Editing a nanobody against a ClbS/DfsB family protein

The target is a ClbS/DfsB family four-helix bundle protein.

Target sequence: MGAGSNHTPDDGGTMGAKQDLLQQAEQEYDGLKAAIKGLDEAQMSQVWLGSWGVREILAHITGWHHEMIPALERLGRGEAAYPDGAYDDFDSWNARFVEVRKGRAPGDILRELDASHRALLSAASRLPDEHFAEGKSASGLVDGVAAGHYREHAEQIRQWRHR

Starting nanobody, numbered sequentially rather than by an antibody scheme: EVQLVESGGGVVQPGGSLRLSCAASGFDFIFDSMYWYRQAAGIERELIATILRMGSTYYVDSVKGRFTISRDNSENTMYLQMNSLRAEDTGLYYCARDRLGNYDKKYWGQGTLVTVSS

Here is the predicted structure of the unmutated complex.
């Protein structure tokens, strides 16, 4: 089923934007899973993206899910998602997310990722639609740590596999 | 209101350098991938450089080794360092934010003009 034949979120406004983004996040998650399909543990541990491989990619995505679920909940309470400057140093945060999962089997990381993906989208779905209006924090958060994040890493993984 | 404002364009000789800036406001930029496009007269906009939200960069072949994209999340600003400029680099340079879903429309700046000529 292609989004192209059914693009009738009404006007791309508040009521349609949330559902479109959540649907896209599911589609891109499926794309990420497809990009890693068939890799064995050695392939998932192979380093090819700086000091990372597929397992590190999955680990840091999982870490961002856990970090942003409370941020979405804070938005739902009328609070700021996070303090100014909290995430200015991506490398430090990514390194922490990878380090806390060091030594875990890729299958365990995949199970945690699947659960955290569902939990993130569940948290986002509980936010009222107005949080997903243009310029609002929830749309950027969900795109940044889910939909867009999955798409970008899936593309990197595909390129690596076809090298 | 989402705004992107490019600056730093100008007239330079072949072999010269320029540094373009893209200041973003109206959204928290840190979780977005950002893009530089250029448009020569009579041609469609061309994506030339990408910086992903995790910091990876991509370039089209015509600018690899000469252009460097970077970002400063604390200042909500993206940069394009352009070295070894050539006449064919002449054009209007736009920064863009692009998101999935009903965010398929890119937000564009107004552009900053780069002219490479003697």
């Amino acid at each position: 089923m292609g989004a192209g034949s059914n693009h009738t979120p009404d006007d791309g406004g508040t009521m349609g934007a949330k559902q479109d983004l959540l649907q896209q996040a599911e589609q891109e998650y499926d794309g990420l899973k497809a990009a890693i399909k068939g890799l064995d543990e050695a392939q998932m541990s192979q380093v090819w993206l700086g000091s990372w491989g597929v397992r590190e990619i999955l680990a840091h995505i999982t870490g961002w899910h856990h970090e942003m679920i409370p941020a979405l909940e804070r938005l739902g309470r009328g609070e700021a998602a996070y303090p100014d400057g909290a995430y200015d140093d991506f490398d430090s945060w990514n390194a922490r997310f990878v380090e806390v999962r060091k030594g875990r089997a890729p299958g365990d990381i995949l199970r945690e990722l699947d659960a955290s993906h569902r939990a993130l989208l569940s948290a986002a779905s509980r936010l009222p639609d107005e949080h997903f209006a243009e310029g609002k924090s929830a749309s950027g958060l969900v795109d940044g740590v889910a939909a867009g994040h999955y798409r970008e890493h899936a593309e990197q993984i595909r390129q690596w596999r076809h090298r | 209101e989402v705004q992107l404002v490019e600056s730093g364009g100008g007239v330079v000789q072949p072999g010269g350098s320029l540094r373009l800036s893209c200041a973003a406001s109206g959204f928290d930029f840190i979780f977005d991938s950002m893009y530089w496009y250029r448009q020569a007269a009579g041609i469609e906009r061309e994506l030339i450089a990408t910086i992903l939200r995790m910091g990876s960069t991509y370039y089209v072949d015509s600018v690899k080794g000469r252009f460097t994209i970077s970002r400063d999340n604390s200042e909500n600003t993206m940069y394009l360092q352009m070295n070894s400029l050539r006449a064919e680099d002449t054009g209007l340079y736009y920064c863009a934010r692009d998101r999935l879903g009903n965010y398929d429309k890119k937000y564009w700046g107004q552009g900053t003009l780069v002219t490479v000529s003697s």

All structures and binding effects described here are computed predictions, not experimental measurements.

Step 1. Asp28Trp replaces a CDR1 aspartate that hydrogen-bonds to Tyr82 in a target loop. Predicted affinity following the edit turns out essentially unchanged, so the starting nanobody remains the parent sequence. The tryptophan keeps that bond and lies against target Tyr82, Gly140 and Leu141, but the binder shifts and its Phe31 loses target Tyr82 and Tyr87. The gains and losses may simply cancel.

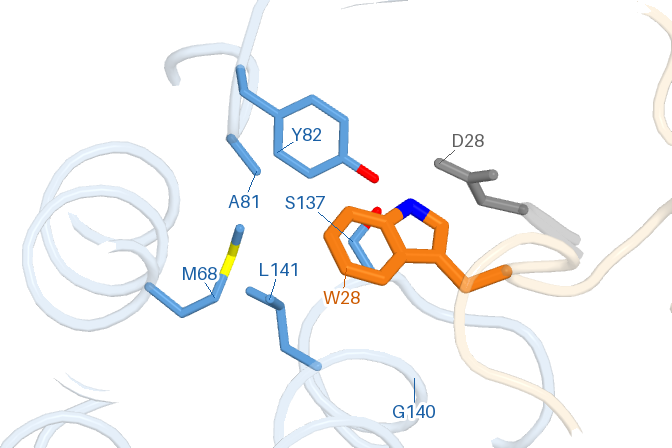
Asp28Trp, with the old side chain in gray, the new one in orange, and target residues including Tyr82, Gly140 and Leu141 in blue. Throughout, dashed lines are the polar contacts of just the one model drawn; the description keeps to bonds found in a majority of the models.

Step 2. Arg53Ala truncates a CDR2 arginine that forms salt bridges with target Asp143 and Glu152 and runs along the helical surface between them, hydrogen-bonding to the Gly148 backbone. For this binder, the modelled association is disfavored relative to the parent sequence, and the arginine stays. The variant cannot be placed reliably on the target. A methyl group has neither the reach nor the charge to link two carboxylates, which probably accounts for the loss.

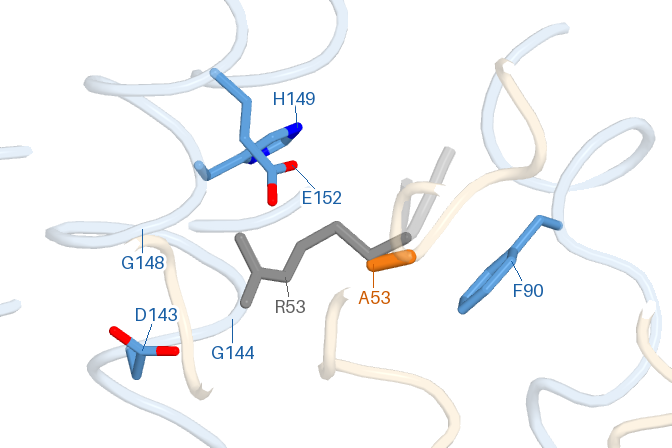
Arg53Ala, overlaid on the parent pose, with target Asp143, Gly148, His149 and Glu152.

Step 3. Gly101Arg puts a long, basic side chain into CDR3, where the glycine only grazes target Gln24. This binder is predicted to outperform the parent sequence and takes its place. The arginine reaches target Pro9, Ala17, Asp20 and Leu21, and in the shifted pose binder Arg97 gains a salt bridge to target Glu134. The benefit could come from the added surface, the repositioning, or both.

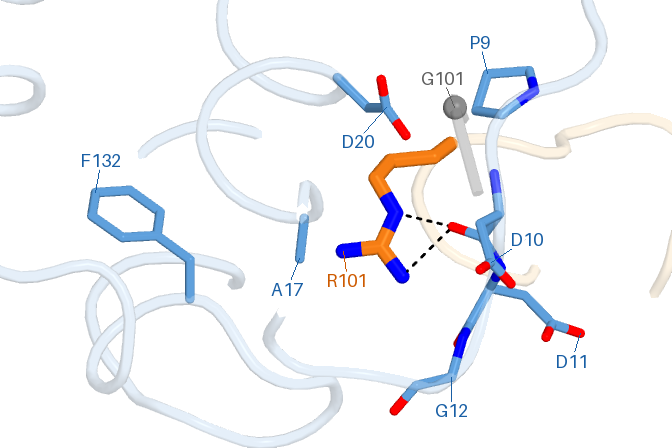
Gly101Arg, with target residues including Pro9, Ala17 and Asp20.

Step 4. Leu100Ile alters the neighboring CDR3 residue, which rests on target Glu134, Ser139 and Asp143. The variant's affinity is estimated to be lower than that of the parent sequence, so leucine is retained. Isoleucine meets target Leu21, Gln24 and Asp143 as the pose moves again. Binder Arg97 loses its salt bridge, and binder Arg101 leaves target Ala17 and Asp20. Branching closer to the backbone may seat the loop less well.

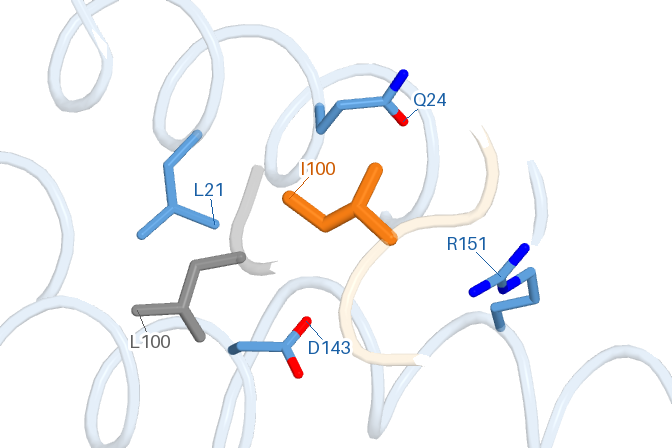
Leu100Ile, with the parent overlaid on the new pose beside target Leu21, Gln24, Asp143 and Arg151.

Step 5. Phe31Asp replaces a CDR1 ring nestled among target Trp64, Met68, Tyr82, Phe90, Leu141 and Gly144. Computed affinity turns out far lower, and the edit is dropped. No dependable pose emerges for the variant. The likely problem is that aspartate cannot fill this aromatic, largely nonpolar pocket, and stripping water from its charge to bury it there would be costly.

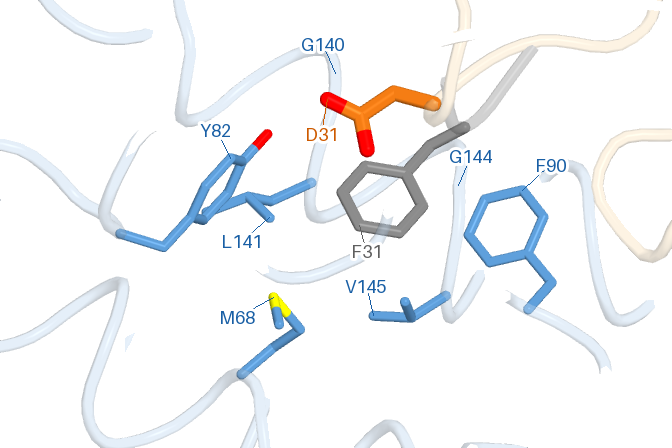
Phe31Asp, overlaid on the parent pose, with target Met68, Tyr82, Phe90 and Leu141.

Step 6. Tyr58Ile changes a CDR2 tyrosine that hydrogen-bonds to target Gln156. For this binder, the predicted association is favored over that of the parent sequence, and the edit carries forward. Isoleucine makes no persistent contact with the target, so the hydrogen bond appears dispensable. The contacts do not explain the gain itself.

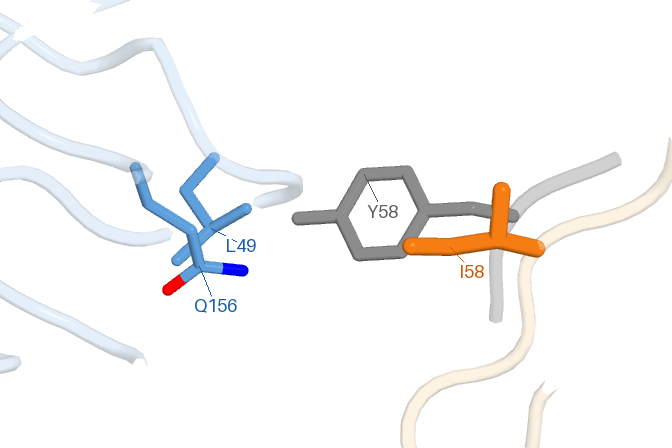
Tyr58Ile, with target Leu49 and Gln156.

Step 7. Ser33Ala takes the hydroxyl off a CDR1 serine that hydrogen-bonds to target Glu152. The resulting binder is expected to outperform the parent sequence, and alanine is adopted. It only brushes Glu152. Since binder Arg53 already pairs with that carboxylate, the serine's bond may not have repaid the cost of desolvating its hydroxyl.

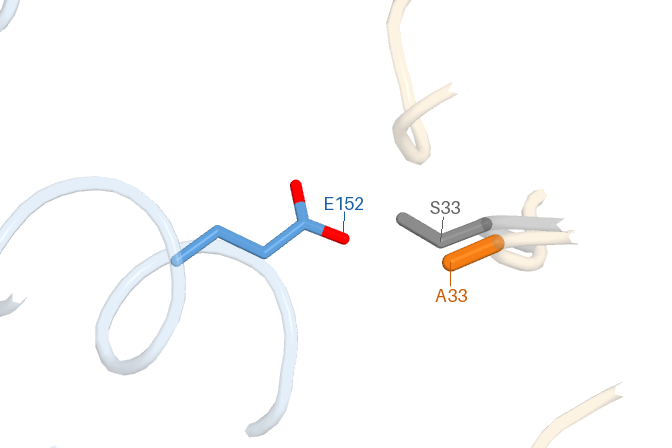
Ser33Ala, with target Glu152.

Step 8. Leu100Ile returns, now with Ile58 and Ala33 in the binder. The leucine contacts target Glu134, Ser139 and Asp143 and makes a backbone hydrogen bond to Glu134. The variant's estimated affinity is lower than that of the parent sequence, which stands. Isoleucine sits against target Glu28, Asp143, Ala147, Gly148 and Arg151, with a backbone bond to Asp143. However, binder Tyr103 loses its hydrogen bonds to target Asp143 and Gly148, and binder Arg101 loses its packing against target Asp20. As in step 4, the cost seems to fall on the rest of CDR3.

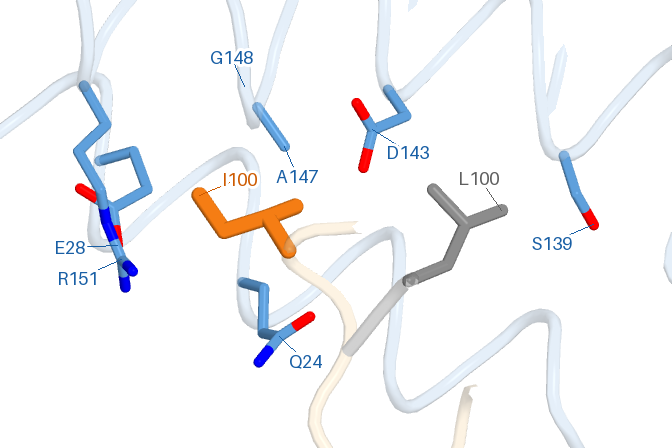
Leu100Ile, with target residues including Glu28, Asp143, Ala147 and Arg151.

Step 9. Phe29Leu exchanges a CDR1 ring lying against target Gly135 and Gly140 for a smaller aliphatic group. Predicted affinity turns out higher, and this becomes the parent sequence. Leucine has no lasting target contact, and binder Phe31 gives up target Gly144, so the contacts offer no explanation. The smaller residue might let CDR1 settle more comfortably.

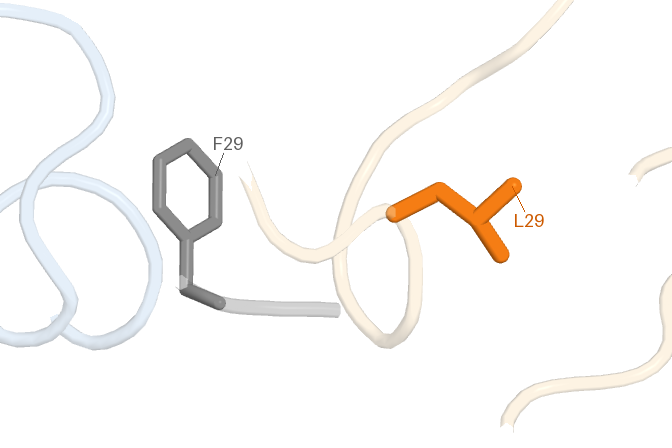
Phe29Leu, with the parent overlaid on the new pose and no target residue near enough to draw.

Step 10. Arg101Gly restores the original CDR3 glycine, removing a side chain that touches target Ala17 and now forms a salt bridge with target Asp20. The computed association is disfavored relative to the parent sequence, so arginine remains. Glycine merely skims target Asp20, Leu21 and Gln24. Despite some new contacts elsewhere, binder Arg97 loses its salt bridge to target Glu134, and binder Leu100 no longer rests on target Glu134 and Ser139. This suggests that the arginine helps partly by positioning its neighbors.

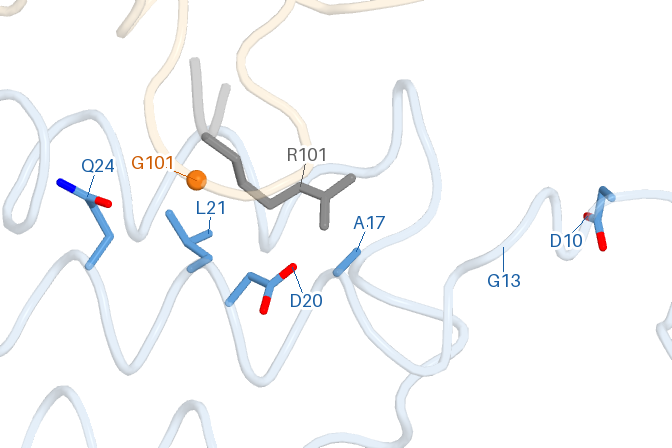
Arg101Gly, with target Ala17, Asp20, Leu21 and Gln24.

Step 11. Leu29Ile and Asp32His arrive together in CDR1. The leucine has no stable partner on the target, while the aspartate sits near the like charge of target Asp143. This binder is predicted to outperform the parent sequence, and both edits are kept. Ile29 likewise finds no stable partner, His32 lightly touches target Gly140 and Asp143, and framework Asn73 gains a hydrogen bond to target Asp88, while binder Ile30 loses target Tyr82. Relief of charge repulsion is a plausible reason, but neither edit can be credited alone.

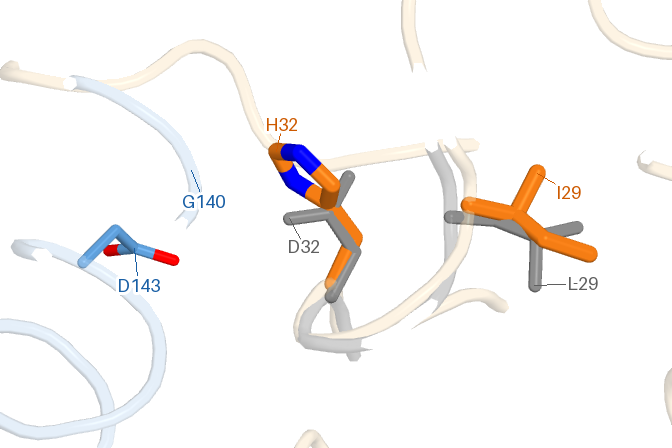
Leu29Ile and Asp32His, with target Gly140 and Asp143.

Step 12. Ile30Phe enlarges a CDR1 residue that leans on target Tyr87 and Phe90. The variant's affinity is estimated to be lower than that of the parent sequence, and isoleucine stays. The new ring adds target Met68 and Tyr82 to those contacts, but binder Phe31 loses target Trp64, Tyr87 and Phe90. The adjacent phenylalanines appear to compete for one pocket.

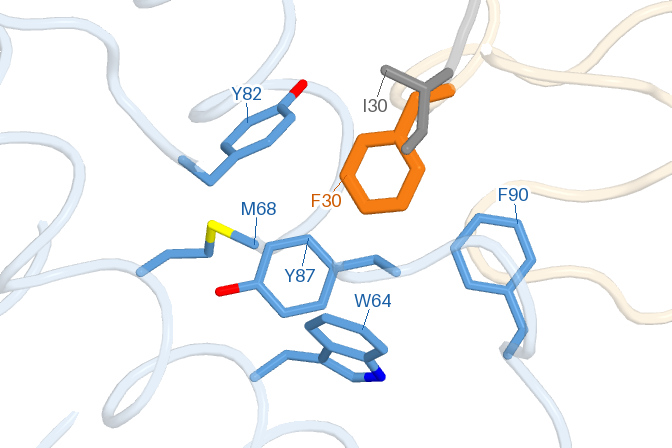
Ile30Phe, with target Trp64, Met68, Tyr82, Tyr87 and Phe90.

Step 13. Arg101Gly is repeated with Ile29 and His32 in the binder. Here the arginine lies against target Ala17, Asp20 and Leu21, still salt-bridged to Asp20. Modelled affinity turns out about the same, and the parent sequence keeps its arginine. Glycine makes a backbone hydrogen bond to target Gln24. Binder Leu100 again loses target Glu134, but this time binder Arg97 does not lose its salt bridge. These differences from step 10 may be why the edit is tolerated here.

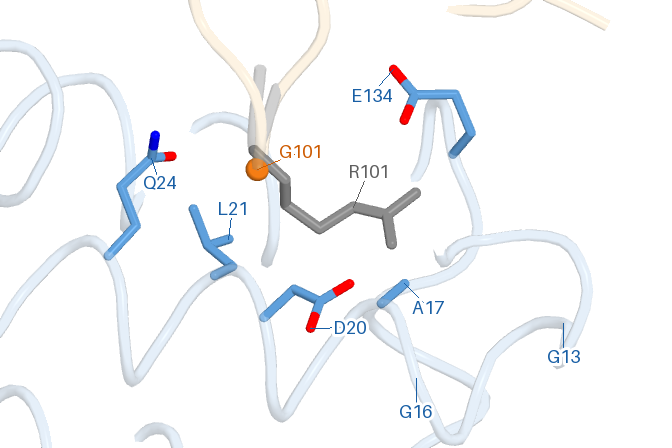
Arg101Gly, with target residues including Ala17, Asp20, Gln24 and Glu134.

Step 14. Leu52Asn substitutes a polar amide for a CDR2 leucine resting against target Glu152. The predicted association is strongly disfavored relative to the parent sequence, and the edit is discarded. Asparagine still contacts Glu152, so the contacts do not account for the drop. Leucine may provide nonpolar support for CDR2 or shelter the neighboring salt bridge made by binder Arg53.

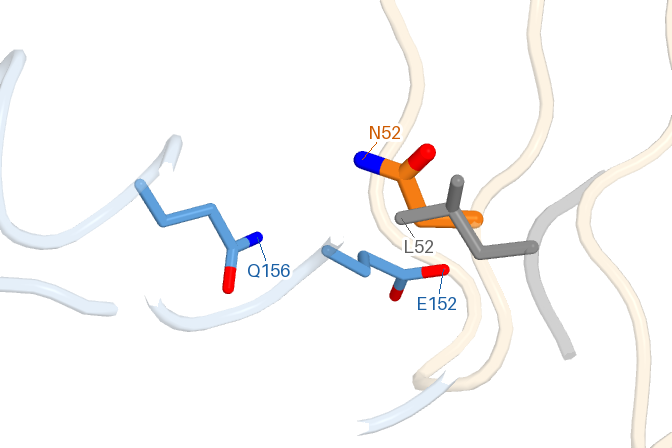
Leu52Asn, with target Glu152 and Gln156.

Step 15. His32Tyr places a larger ring where the CDR1 histidine just reaches target Gly140 and Asp143. This binder is expected to roughly match the parent sequence, so histidine is retained. Tyrosine sits more fully against Gly140, while binder Leu100 loses its backbone hydrogen bond to target Glu134. The position seems to accept either ring, with little to gain from extra bulk.

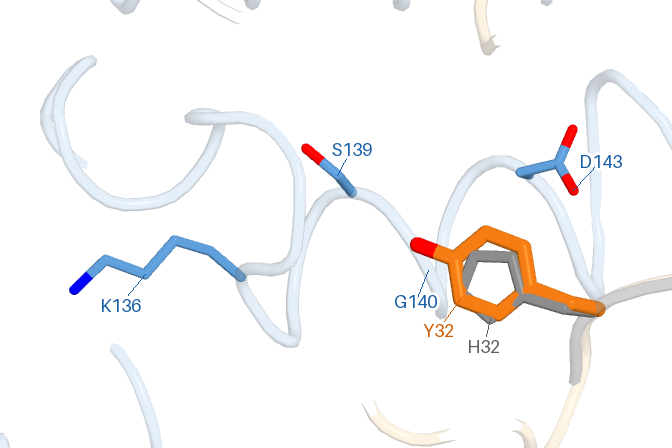
His32Tyr, with target Lys136, Ser139, Gly140 and Asp143.

The best design overall comes from step 11. It carries Phe29Ile, Asp32His, Ser33Ala, Tyr58Ile and Gly101Arg, has a confidently modelled interface, and is predicted to bind far better than the starting nanobody.

Final sequence: EVQLVESGGGVVQPGGSLRLSCAASGFDIIFHAMYWYRQAAGIERELIATILRMGSTIYVDSVKGRFTISRDNSENTMYLQMNSLRAEDTGLYYCARDRLRNYDKKYWGQGTLVTVSS

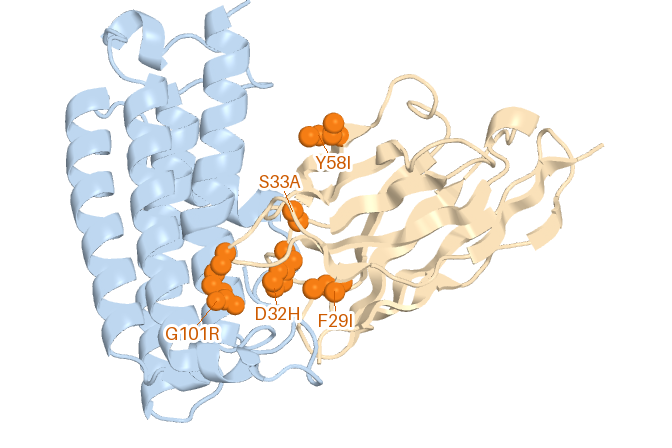
The final complex, with the target in pale blue, the binder in pale orange, and side chains that differ from the start as orange spheres.

Against this target, the predictions favor an aromatic ring at binder position 31, in the pocket lined by target Trp64, Met68, Tyr82, Tyr87, Phe90 and Leu141, with isoleucine at 30 leaving it room. They also favor arginine at binder position 53, spanning target Asp143 and Glu152, beside a nonpolar leucine at 52. In CDR3, leucine at 100 is preferred, joining binder Arg97 at target Glu134, while arginine at 101 can help near target Asp20, depending on the surrounding sequence.

Around these anchors, the predictions lean toward aliphatic residues at binder positions 29 and 58 and alanine at 33, and accept histidine or tyrosine at 32. They argue against an acid at 31, a polar amide at 52, truncation at 53, a second ring at 30 and isoleucine at 100. Extra contacts from one side chain seem to be worth little when they displace a well-seated neighbor.